A nanobody against a bacterial cyclophilin TM1367-like domain

The target was a bacterial protein containing a cyclophilin TM1367-like domain, and the sequence used may represent only that domain. Its binding site combined aromatic and acidic side chains on strands with a short helix and a neighboring loop. The binder was a 123-residue nanobody. No design was made or assayed, so all structures and binding effects here are predictions.

Target: MSVREIQIKIKNIIVDAQLNETKTAEAIWQKLPIKSTVKTWGEEIYFSIPVKEELENPVEVVKLGDLGYWPPGEAFCIFFGKTPVSTNSEIKPASAVTIVGKIKGPLDLFKNIFDGEEIIIDKK

Starting nanobody: QVQLQESGGGLVQAGSSLRLACAATGSTSSISVMGWYRQAPGKQRGMVAIILSSGDTRYADSVKGRFTISRDNAKNTVYLQMNSLKPEDTATYYCHALVIREGGEEKGRYQYWGQGTQVTVSS

Predicted structure:
Amino acid sequence: MSVREIQIKIKNIIVDAQLNETKTAEAIWQKLPIKSTVKTWGEEIYFSIPVKEELENPVEVVKLGDLGYWPPGEAFCIFFGKTPVSTNSEIKPASAVTIVGKIKGPLDLFKNIFDGEEIIIDKK
Amino acid sequence: QVQLQESGGGLVQAGSSLRLACAATGSTSSISVMGWYRQAPGKQRGMVAIILSSGDTRYADSVKGRFTISRDNAKNTVYLQMNSLKPEDTATYYCHALVIREGGEEKGRYQYWGQGTQVTVSS
């Protein structure tokens, strides 16, 4: 079993996460380190990455702390709470995503992140 | 490429109604979600009501049953009917549009905001 542990670094925050065994997650792993500029949408952070993949086991509902890949923007997504289109019981992305992993640290750290901040993801 | 212009704000007494309008111009054919957010002094901007291109709507709990969002697709305009207004509804109300483009060099997720319109509800 190979565990793909990564760190997400943004502002003064370092958060551990783990990529899963999807083809998309492997493609991301092979491109690390990735440096990008974030955008926010409710309690979602997303940013472009140099990975082009079609949807893999697509979902339209995600769980708190999920990492997603959103093909229309070639974007890595961090879901740390409700997006604007979420319901009371379900966190919903803008459109279908591939789940590529999960945050393994505190999620409240992301609540003070704003558009334009630099983000780095790298192997732990 | 999308410009949003709000109108309809003002000063009203508690219990009154207001109707906000947001006209979208520019490259409006790809708008996936439109809606209203509000920000009171000292608070974060929060969702009030949105309408998806499907016609589905979502509301913040604090406004359910009092506010109704609707859309006129021919005019690219959304409306927020605000009934039974309360002092805690006092805020700047911002129109928001989400555009998803799924092909070509311009693919991605784009967010647009209006300038805001003030709603003040006195007790």
């Amino acid at each position: 079993m190979s565990v793909r542990e990564i760190q997400i670094k943004i502002k003064n925050i370092i958060v551990d996460a783990q990529l899963n065994e999807t083809k998309t997650a492997e493609a991301i792993w092979q491109k690390l380190p990735i440096k990008s500029t974030v955008k926010t949408w409710g309690e979602e952070i997303y940013f472009s990455i140099p990975v082009k993949e079609e949807l893999e086991n697509p979902v339209e509902v995600v769980k708190l702390g999920d990492l997603g890949y959103w093909p229309p923007g070639e974007a890595f997504c961090i879901f740390f709470g409700k997006t604007p289109v979420s319901t009371n019981s379900e966190i919903k992305p803008a459109s279908a995503v591939t789940i590529v992993g999960k945050i393994k640290g505190p999620l409240d750290l992301f609540k003070n992140i704003f558009d334009g901040e630099e983000i780095i993801i790298d192997k732990k | 490429q999308v410009q949003l212009q709000e109108s309809g704000g003002g000063l009203v007494q508690a219990g009154s109604s207001l109707r906000l309008a947001c006209a979208a111009t520019g490259s409006t054919s790809s708008i996936s979600v439109m809606g209203w957010y509000r920000q009171a002094p000292g608070k974060q901007r929060g969702m009030v009501a949105i309408i998806l291109s499907s016609g589905d709507t979502r509301y913040a709990d604090s406004v359910k049953g009092r506010f109704t969002i609707s859309r006129d697709n021919a005019k690219n305009t959304v409306y927020l009917q605000m009934n039974s207004l309360k002092p805690e509804d006092t805020a700047t109300y911002y129109c928001h549009a989400l555009v998803i483009r799924e092909g070509g060099e311009e693919k991605g997720r784009y967010q647009y905001w209006g300038q805001g319109t003030q709603v003040t509800v006195s007790s």

Residues are numbered sequentially along each chain, not by an antibody scheme. Initially, the nanobody's CDR3 loop lay across the target's Trp41, Trp70 and Pro72, while CDR1 residue Val33 and CDR2 residues Ile50 and Leu52 gathered around the target's Val85. Each step mutated the template, meaning the best design up to that point.

Step 1. L98R+K107R changed CDR3, where Leu98 rested on the target's Trp41, and Lys107 lay against the target's Pro72 and formed a salt bridge with Glu74. For this variant, predicted affinity fell relative to the template. No reliable pose emerged. Lysine to arginine preserves charge, so placing a charge at the hydrophobic position 98 seemed the likelier problem, though the pair could not be separated.

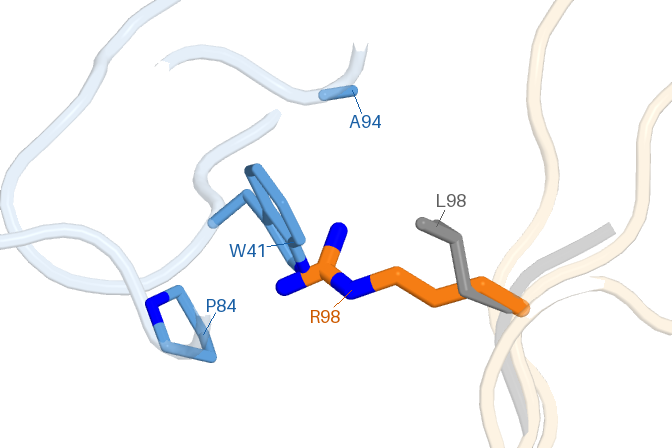
L98R near target Trp41, Pro84 and Ala94, overlaid on the earlier pose, with the old side chain gray, the new one orange and target residues blue. Throughout, dashed lines are the polar contacts of just the one model drawn; the description keeps to bonds found in a majority of the models.

Step 2. G108N replaced a CDR3 glycine whose backbone hydrogen-bonded to that of the target's Pro72. With G108N included, the binder was expected to underperform the template. Its placement became uncertain. Glycine takes little room and permits unusual backbone angles, and either property may have mattered here.

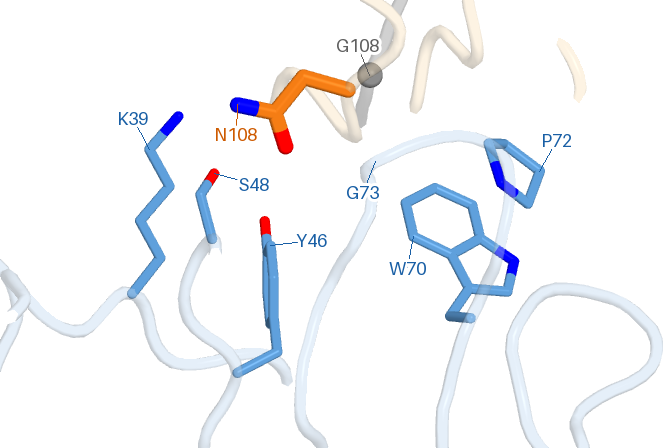
G108N with target Tyr46, Trp70, Pro72 and Gly73.

Step 3. L98F altered only the leucine lying on the target's Trp41. Benchmarked against the template, the variant ranked lower for predicted binding, and it had no dependable pose. Phenylalanine is also hydrophobic, so its larger, rigid ring may simply have fitted less well.

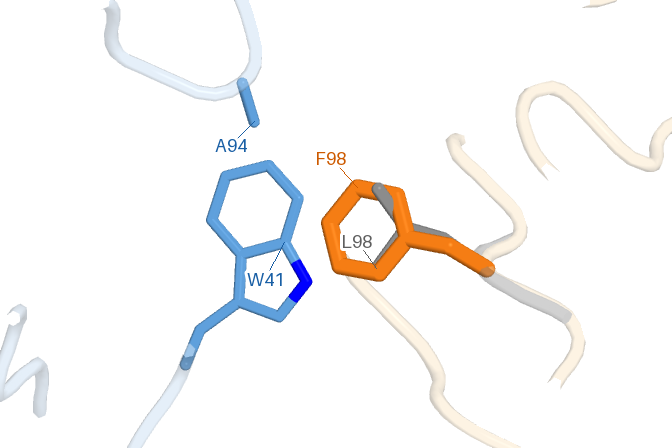
L98F with target Trp41 and Ala94.

Step 4. R58W removed a CDR2 arginine that sat near another positive charge, the target's Lys92. This mutation hurt predicted binding. The complex could not be modelled with confidence. Any relief of repulsion was perhaps outweighed by setting a bulky ring beside a largely polar loop.

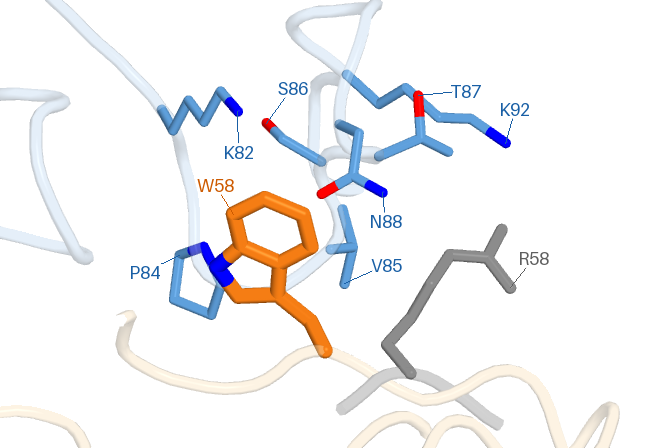
R58W with target Val85, Ser86, Thr87 and Lys92.

Step 5. L98G+I100S shrank Leu98, on the target's Trp41, and Ile100, which was nestled against the target's Trp70 and Ala94. The pair compromised predicted affinity and left no trustworthy pose. Lost hydrophobic contact was a plausible cause, although neither mutation could be blamed individually. The starting design remained the template.

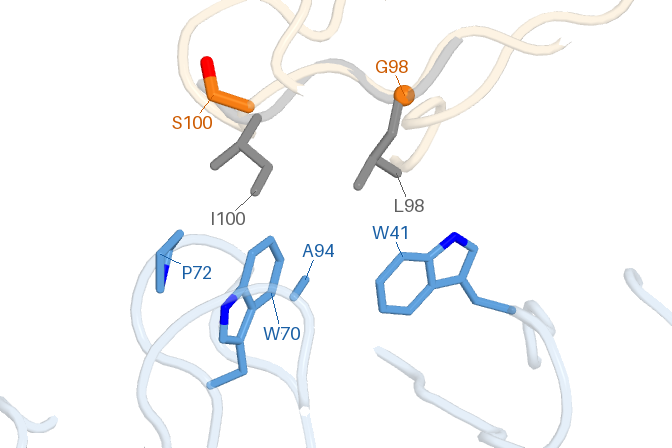
L98G+I100S overlaid on the earlier pose, with target Trp41, Trp70, Pro72 and Ala94.

Step 6. K107G removed the lysine that touched the target's Pro72 and paired with Glu74. For this variant, predicted affinity rose, and it became the template. Gly107 only grazed the target's Pro72 and Gly73, but the binder's Ile100 now reached Pro72, and its Arg58 no longer sat close to the target's Lys92. A small resettling of the binder may have more than repaid the lost salt bridge; exposed charge pairs often contribute little because water competes for them.

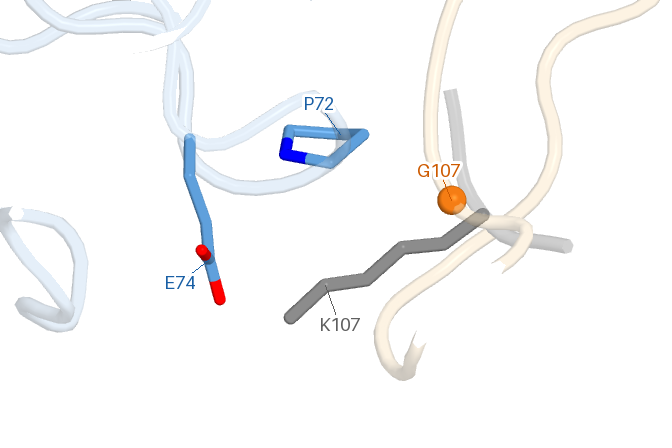
K107G with target Pro72 and Glu74.

Step 7. G108S+R109P changed Gly108, the backbone partner of the target's Pro72, and Arg109, which formed a salt bridge with the target's Glu44 and lay against Tyr46, Trp70 and Ala94. With both included, the binder was expected to fall far short of the template. No credible pose was found. Proline cannot supply arginine's reach or charge and constrains the backbone, but losing the glycine may also have contributed.

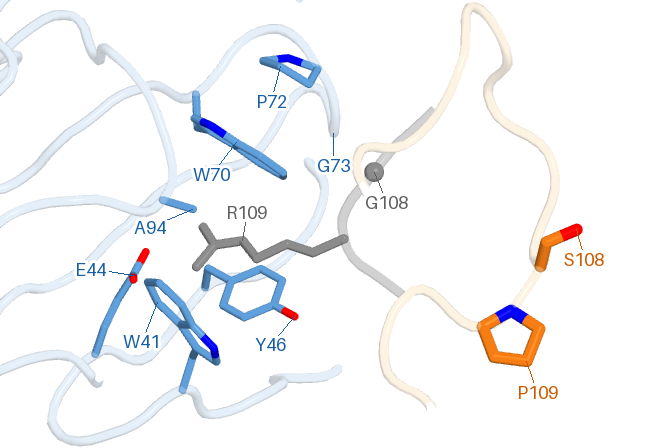
G108S+R109P overlaid on the earlier pose, with target Glu44, Tyr46, Trp70 and Pro72.

Step 8. G103S+G107A replaced CDR3 glycines that each brushed the target's Pro72, with Gly107 also skimming Gly73. Benchmarked against the template, the variant ranked higher for predicted binding, and both mutations were kept. Ala107 settled on Pro72, whereas Ser103 made no lasting contact. The binder's Ile100 lost its hold on Pro72, and Gly108 lost its backbone hydrogen bond. The new methyl contact or a less floppy loop could have helped, but the credit could not be divided.

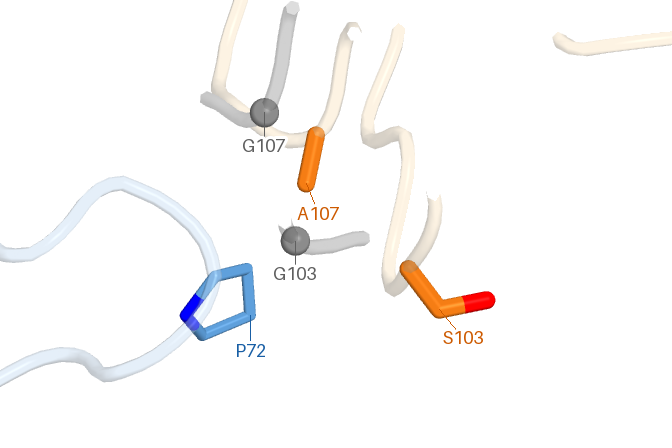
G103S+G107A with target Pro72.

Step 9. G108Y put a large ring at a glycine that now only lightly touched the target's Trp70, Pro72 and Gly73. This mutation badly hurt predicted binding, and the pose was unresolved. Because the hydrogen bond had already gone, the result suggested that glycine mattered for its size or flexibility, consistent with steps 2 and 7.

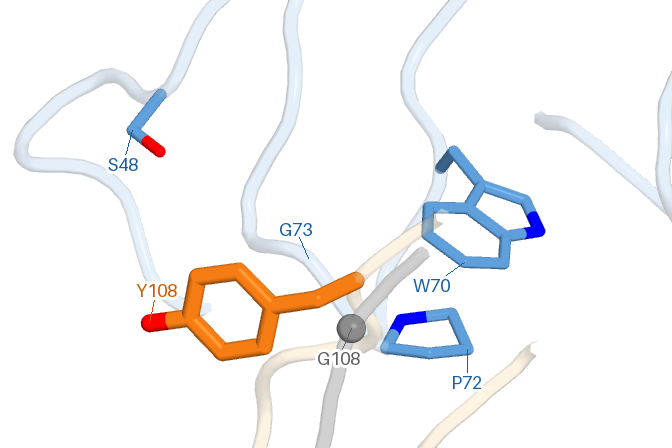
G108Y overlaid on the earlier pose, with target Ser48, Trp70, Pro72 and Gly73.

Step 10. A107R lengthened the side chain resting on the target's Pro72. The mutation boosted predicted affinity and was carried forward. Arg107 kept that contact, hydrogen-bonded to the backbone of the target's Pro71 and restored the salt bridge with Glu74. The binder's Glu102 also came to lie on Pro72. Charge alone was an unlikely explanation, since lysine had lost to glycine; arginine's broad guanidinium group probably helped by engaging the backbone too. In hindsight, this pointed toward L98R as the trouble in step 1, although the template had since changed.

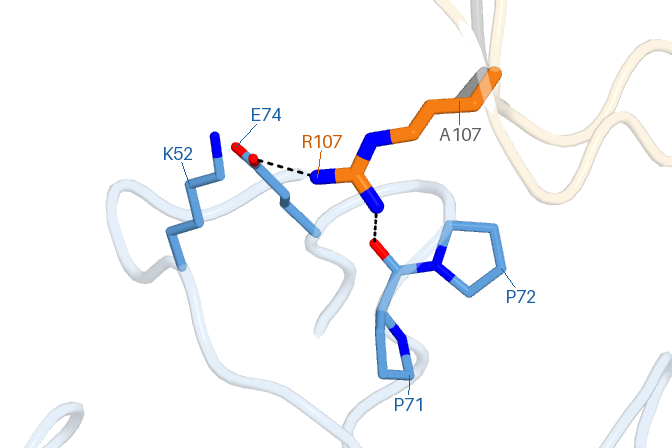
A107R with target Lys52, Pro71, Pro72 and Glu74.

Step 11. I100Y replaced the isoleucine set against the target's Trp70 and Ala94. For this variant, predicted affinity dropped steeply. It could not be placed reliably on the target, possibly because the space was too tight for a ring carrying a hydroxyl group.

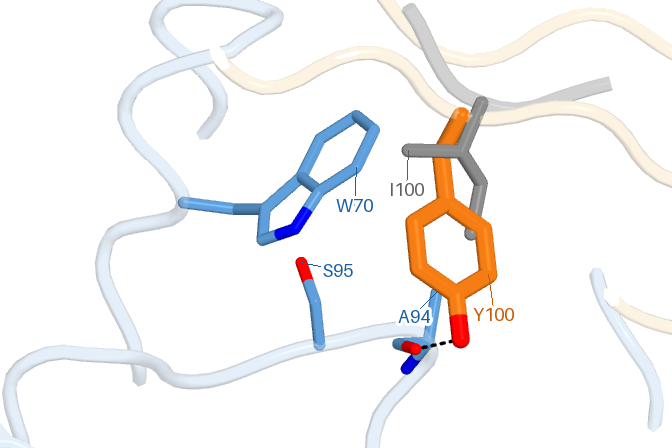
I100Y with target Trp70, Ala94 and Ser95.

Step 12. I50W+H96M changed CDR2's Ile50, which pressed on the target's Pro84 and Val85, and CDR3's His96, at the edge of the target's Trp41. With these included, the binder was expected to trail the template by a wide margin. No convincing pose remained. Crowding by tryptophan was a reasonable suspect, but an effect of H96M could not be excluded.

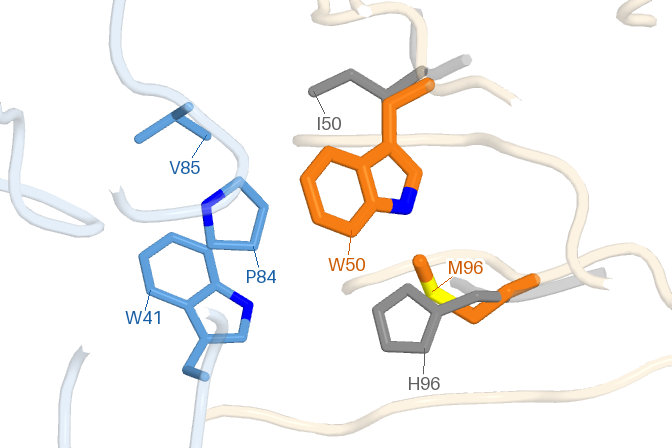
I50W+H96M with target Trp41, Pro84 and Val85.

Step 13. L52H+I100V altered Leu52, on the target's Val85, and Ile100, on the target's Trp70 and Ala94. Benchmarked against the template, the variant ranked far lower for predicted binding. His52 still touched Val85, but Val100 reached only Ala94. Elsewhere in the binder, Arg107 lost its hydrogen bond and salt bridge, and Ile50 left the target's Pro84. New contacts from Val33, Arg58 and Glu102 to the target's Val85, Thr83 backbone and Ser95, respectively, apparently did not compensate. Valine may have been too short, or histidine too polar.

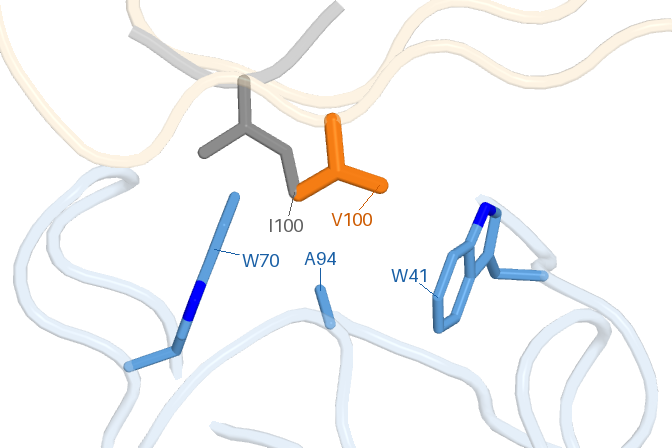
I100V with target Trp41, Trp70 and Ala94.

Step 14. I100L+E105D changed the isoleucine on the target's Trp70 and Ala94, along with a CDR3 glutamate that had no persistent target contact. This pair helped predicted binding and entered the template. Leu100 touched the same residues as isoleucine had, and Asp105 stayed free of the target, so the contacts did not explain the gain. Leucine's different branching may have fitted better, but an effect of Asp105 on the loop was also possible.

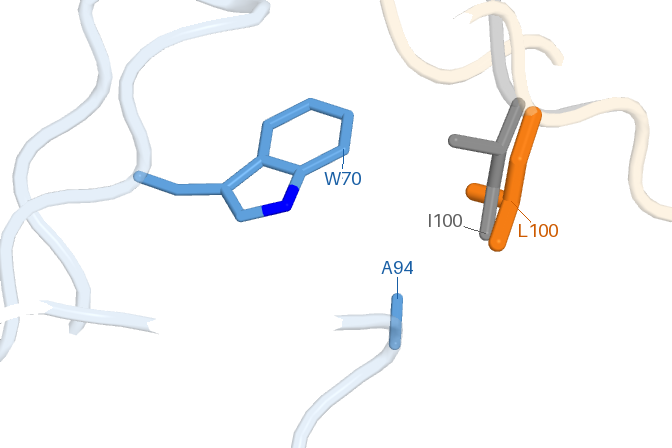
I100L with target Trp70 and Ala94.

Step 15. R101L replaced a CDR3 arginine that made only glancing contact with the target's Pro72. The mutation boosted predicted affinity and was retained. Leu101 was just as peripheral. The binder's Arg58 now leaned on the target's Val85, while Arg107 approached the like-charged Lys52 of the target. The benefit was probably indirect, through loop shape or overall charge, as the contacts offered no clear reason.

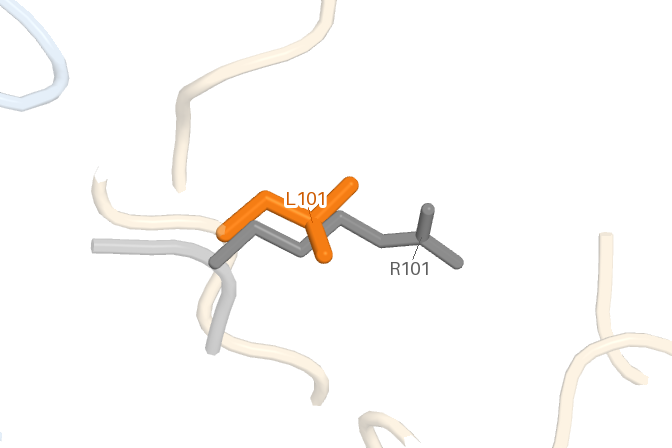
Close-up of R101L, with no target residue near enough to be drawn.

Step 16. E102D shortened the CDR3 glutamate lying on the target's Pro72. For this variant, predicted affinity fell sharply. Asp102 scarcely reached Pro72, and the binder's Arg58 lost contact with the target's Val85, although Arg109 regained Ala94. With charge unchanged, glutamate's extra methylene seemed to be what mattered, perhaps by reaching the proline ring.

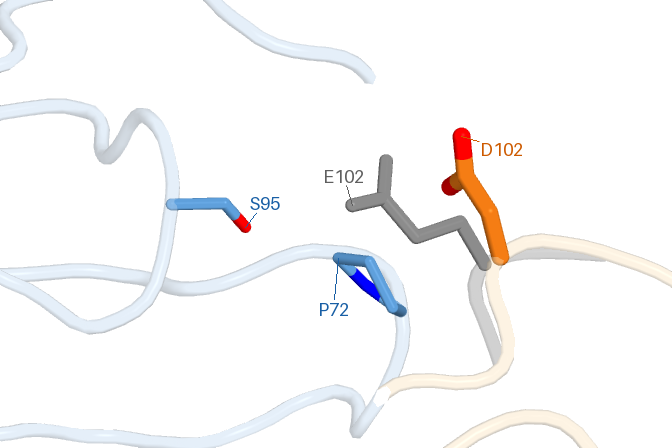
E102D with target Pro72 and Ser95.

The best design was the template from step 15, which differed from the start by I100L+R101L+G103S+E105D+K107R. It was predicted to bind far better than the starting nanobody, with a confidently modelled interface.

Final nanobody: QVQLQESGGGLVQAGSSLRLACAATGSTSSISVMGWYRQAPGKQRGMVAIILSSGDTRYADSVKGRFTISRDNAKNTVYLQMNSLKPEDTATYYCHALVLLESGDERGRYQYWGQGTQVTVSS

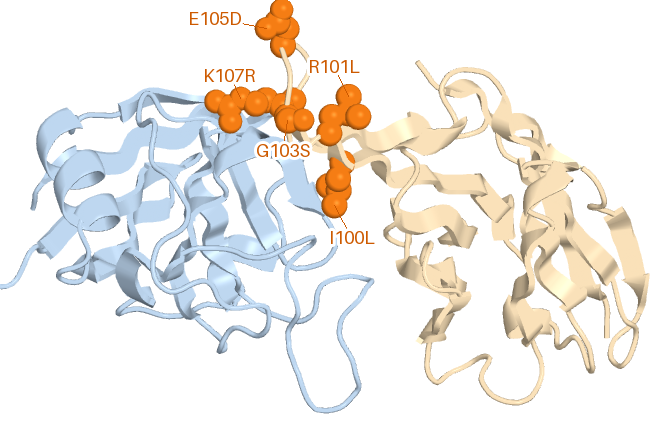
The final complex, with the target pale blue, the binder pale orange and side chains that differ from the start as orange spheres.

For this target, the predictions favored medium-sized aliphatic side chains on the hydrophobic surfaces: the binder's Leu98 on Trp41, and its Leu100 on Trp70 and Ala94. The binder's Val33, Ile50 and Leu52 covered the target's Val85, though Val33 was never varied and the others changed only in paired mutations. Nearby, the binder's Arg58 hydrogen-bonded to the backbone of the target's Val85 and Ser86 despite the neighboring Lys92.

Long, charged side chains were favored where they could also lie against the target. The binder's Arg107 paired with Glu74, rested on Pro72 and bonded to the backbone of Pro71 and Pro72. Its Arg109 paired with Glu44 while touching Tyr46 and Trp70, and its Glu102 reached Pro72. The binder's Gln111, never varied, added hydrogen bonds to the target's Tyr46 and Thr40 backbone.

The predictions argued for keeping glycine at binder position 108 and leucine at 101, and against shortening Glu102 or introducing aromatic rings at 58, 98 or 100. Less certainly, since the evidence came from pairs, they disfavored tryptophan at 50, histidine at 52, arginine at 98, proline at 109 and smaller side chains at 98 and 100.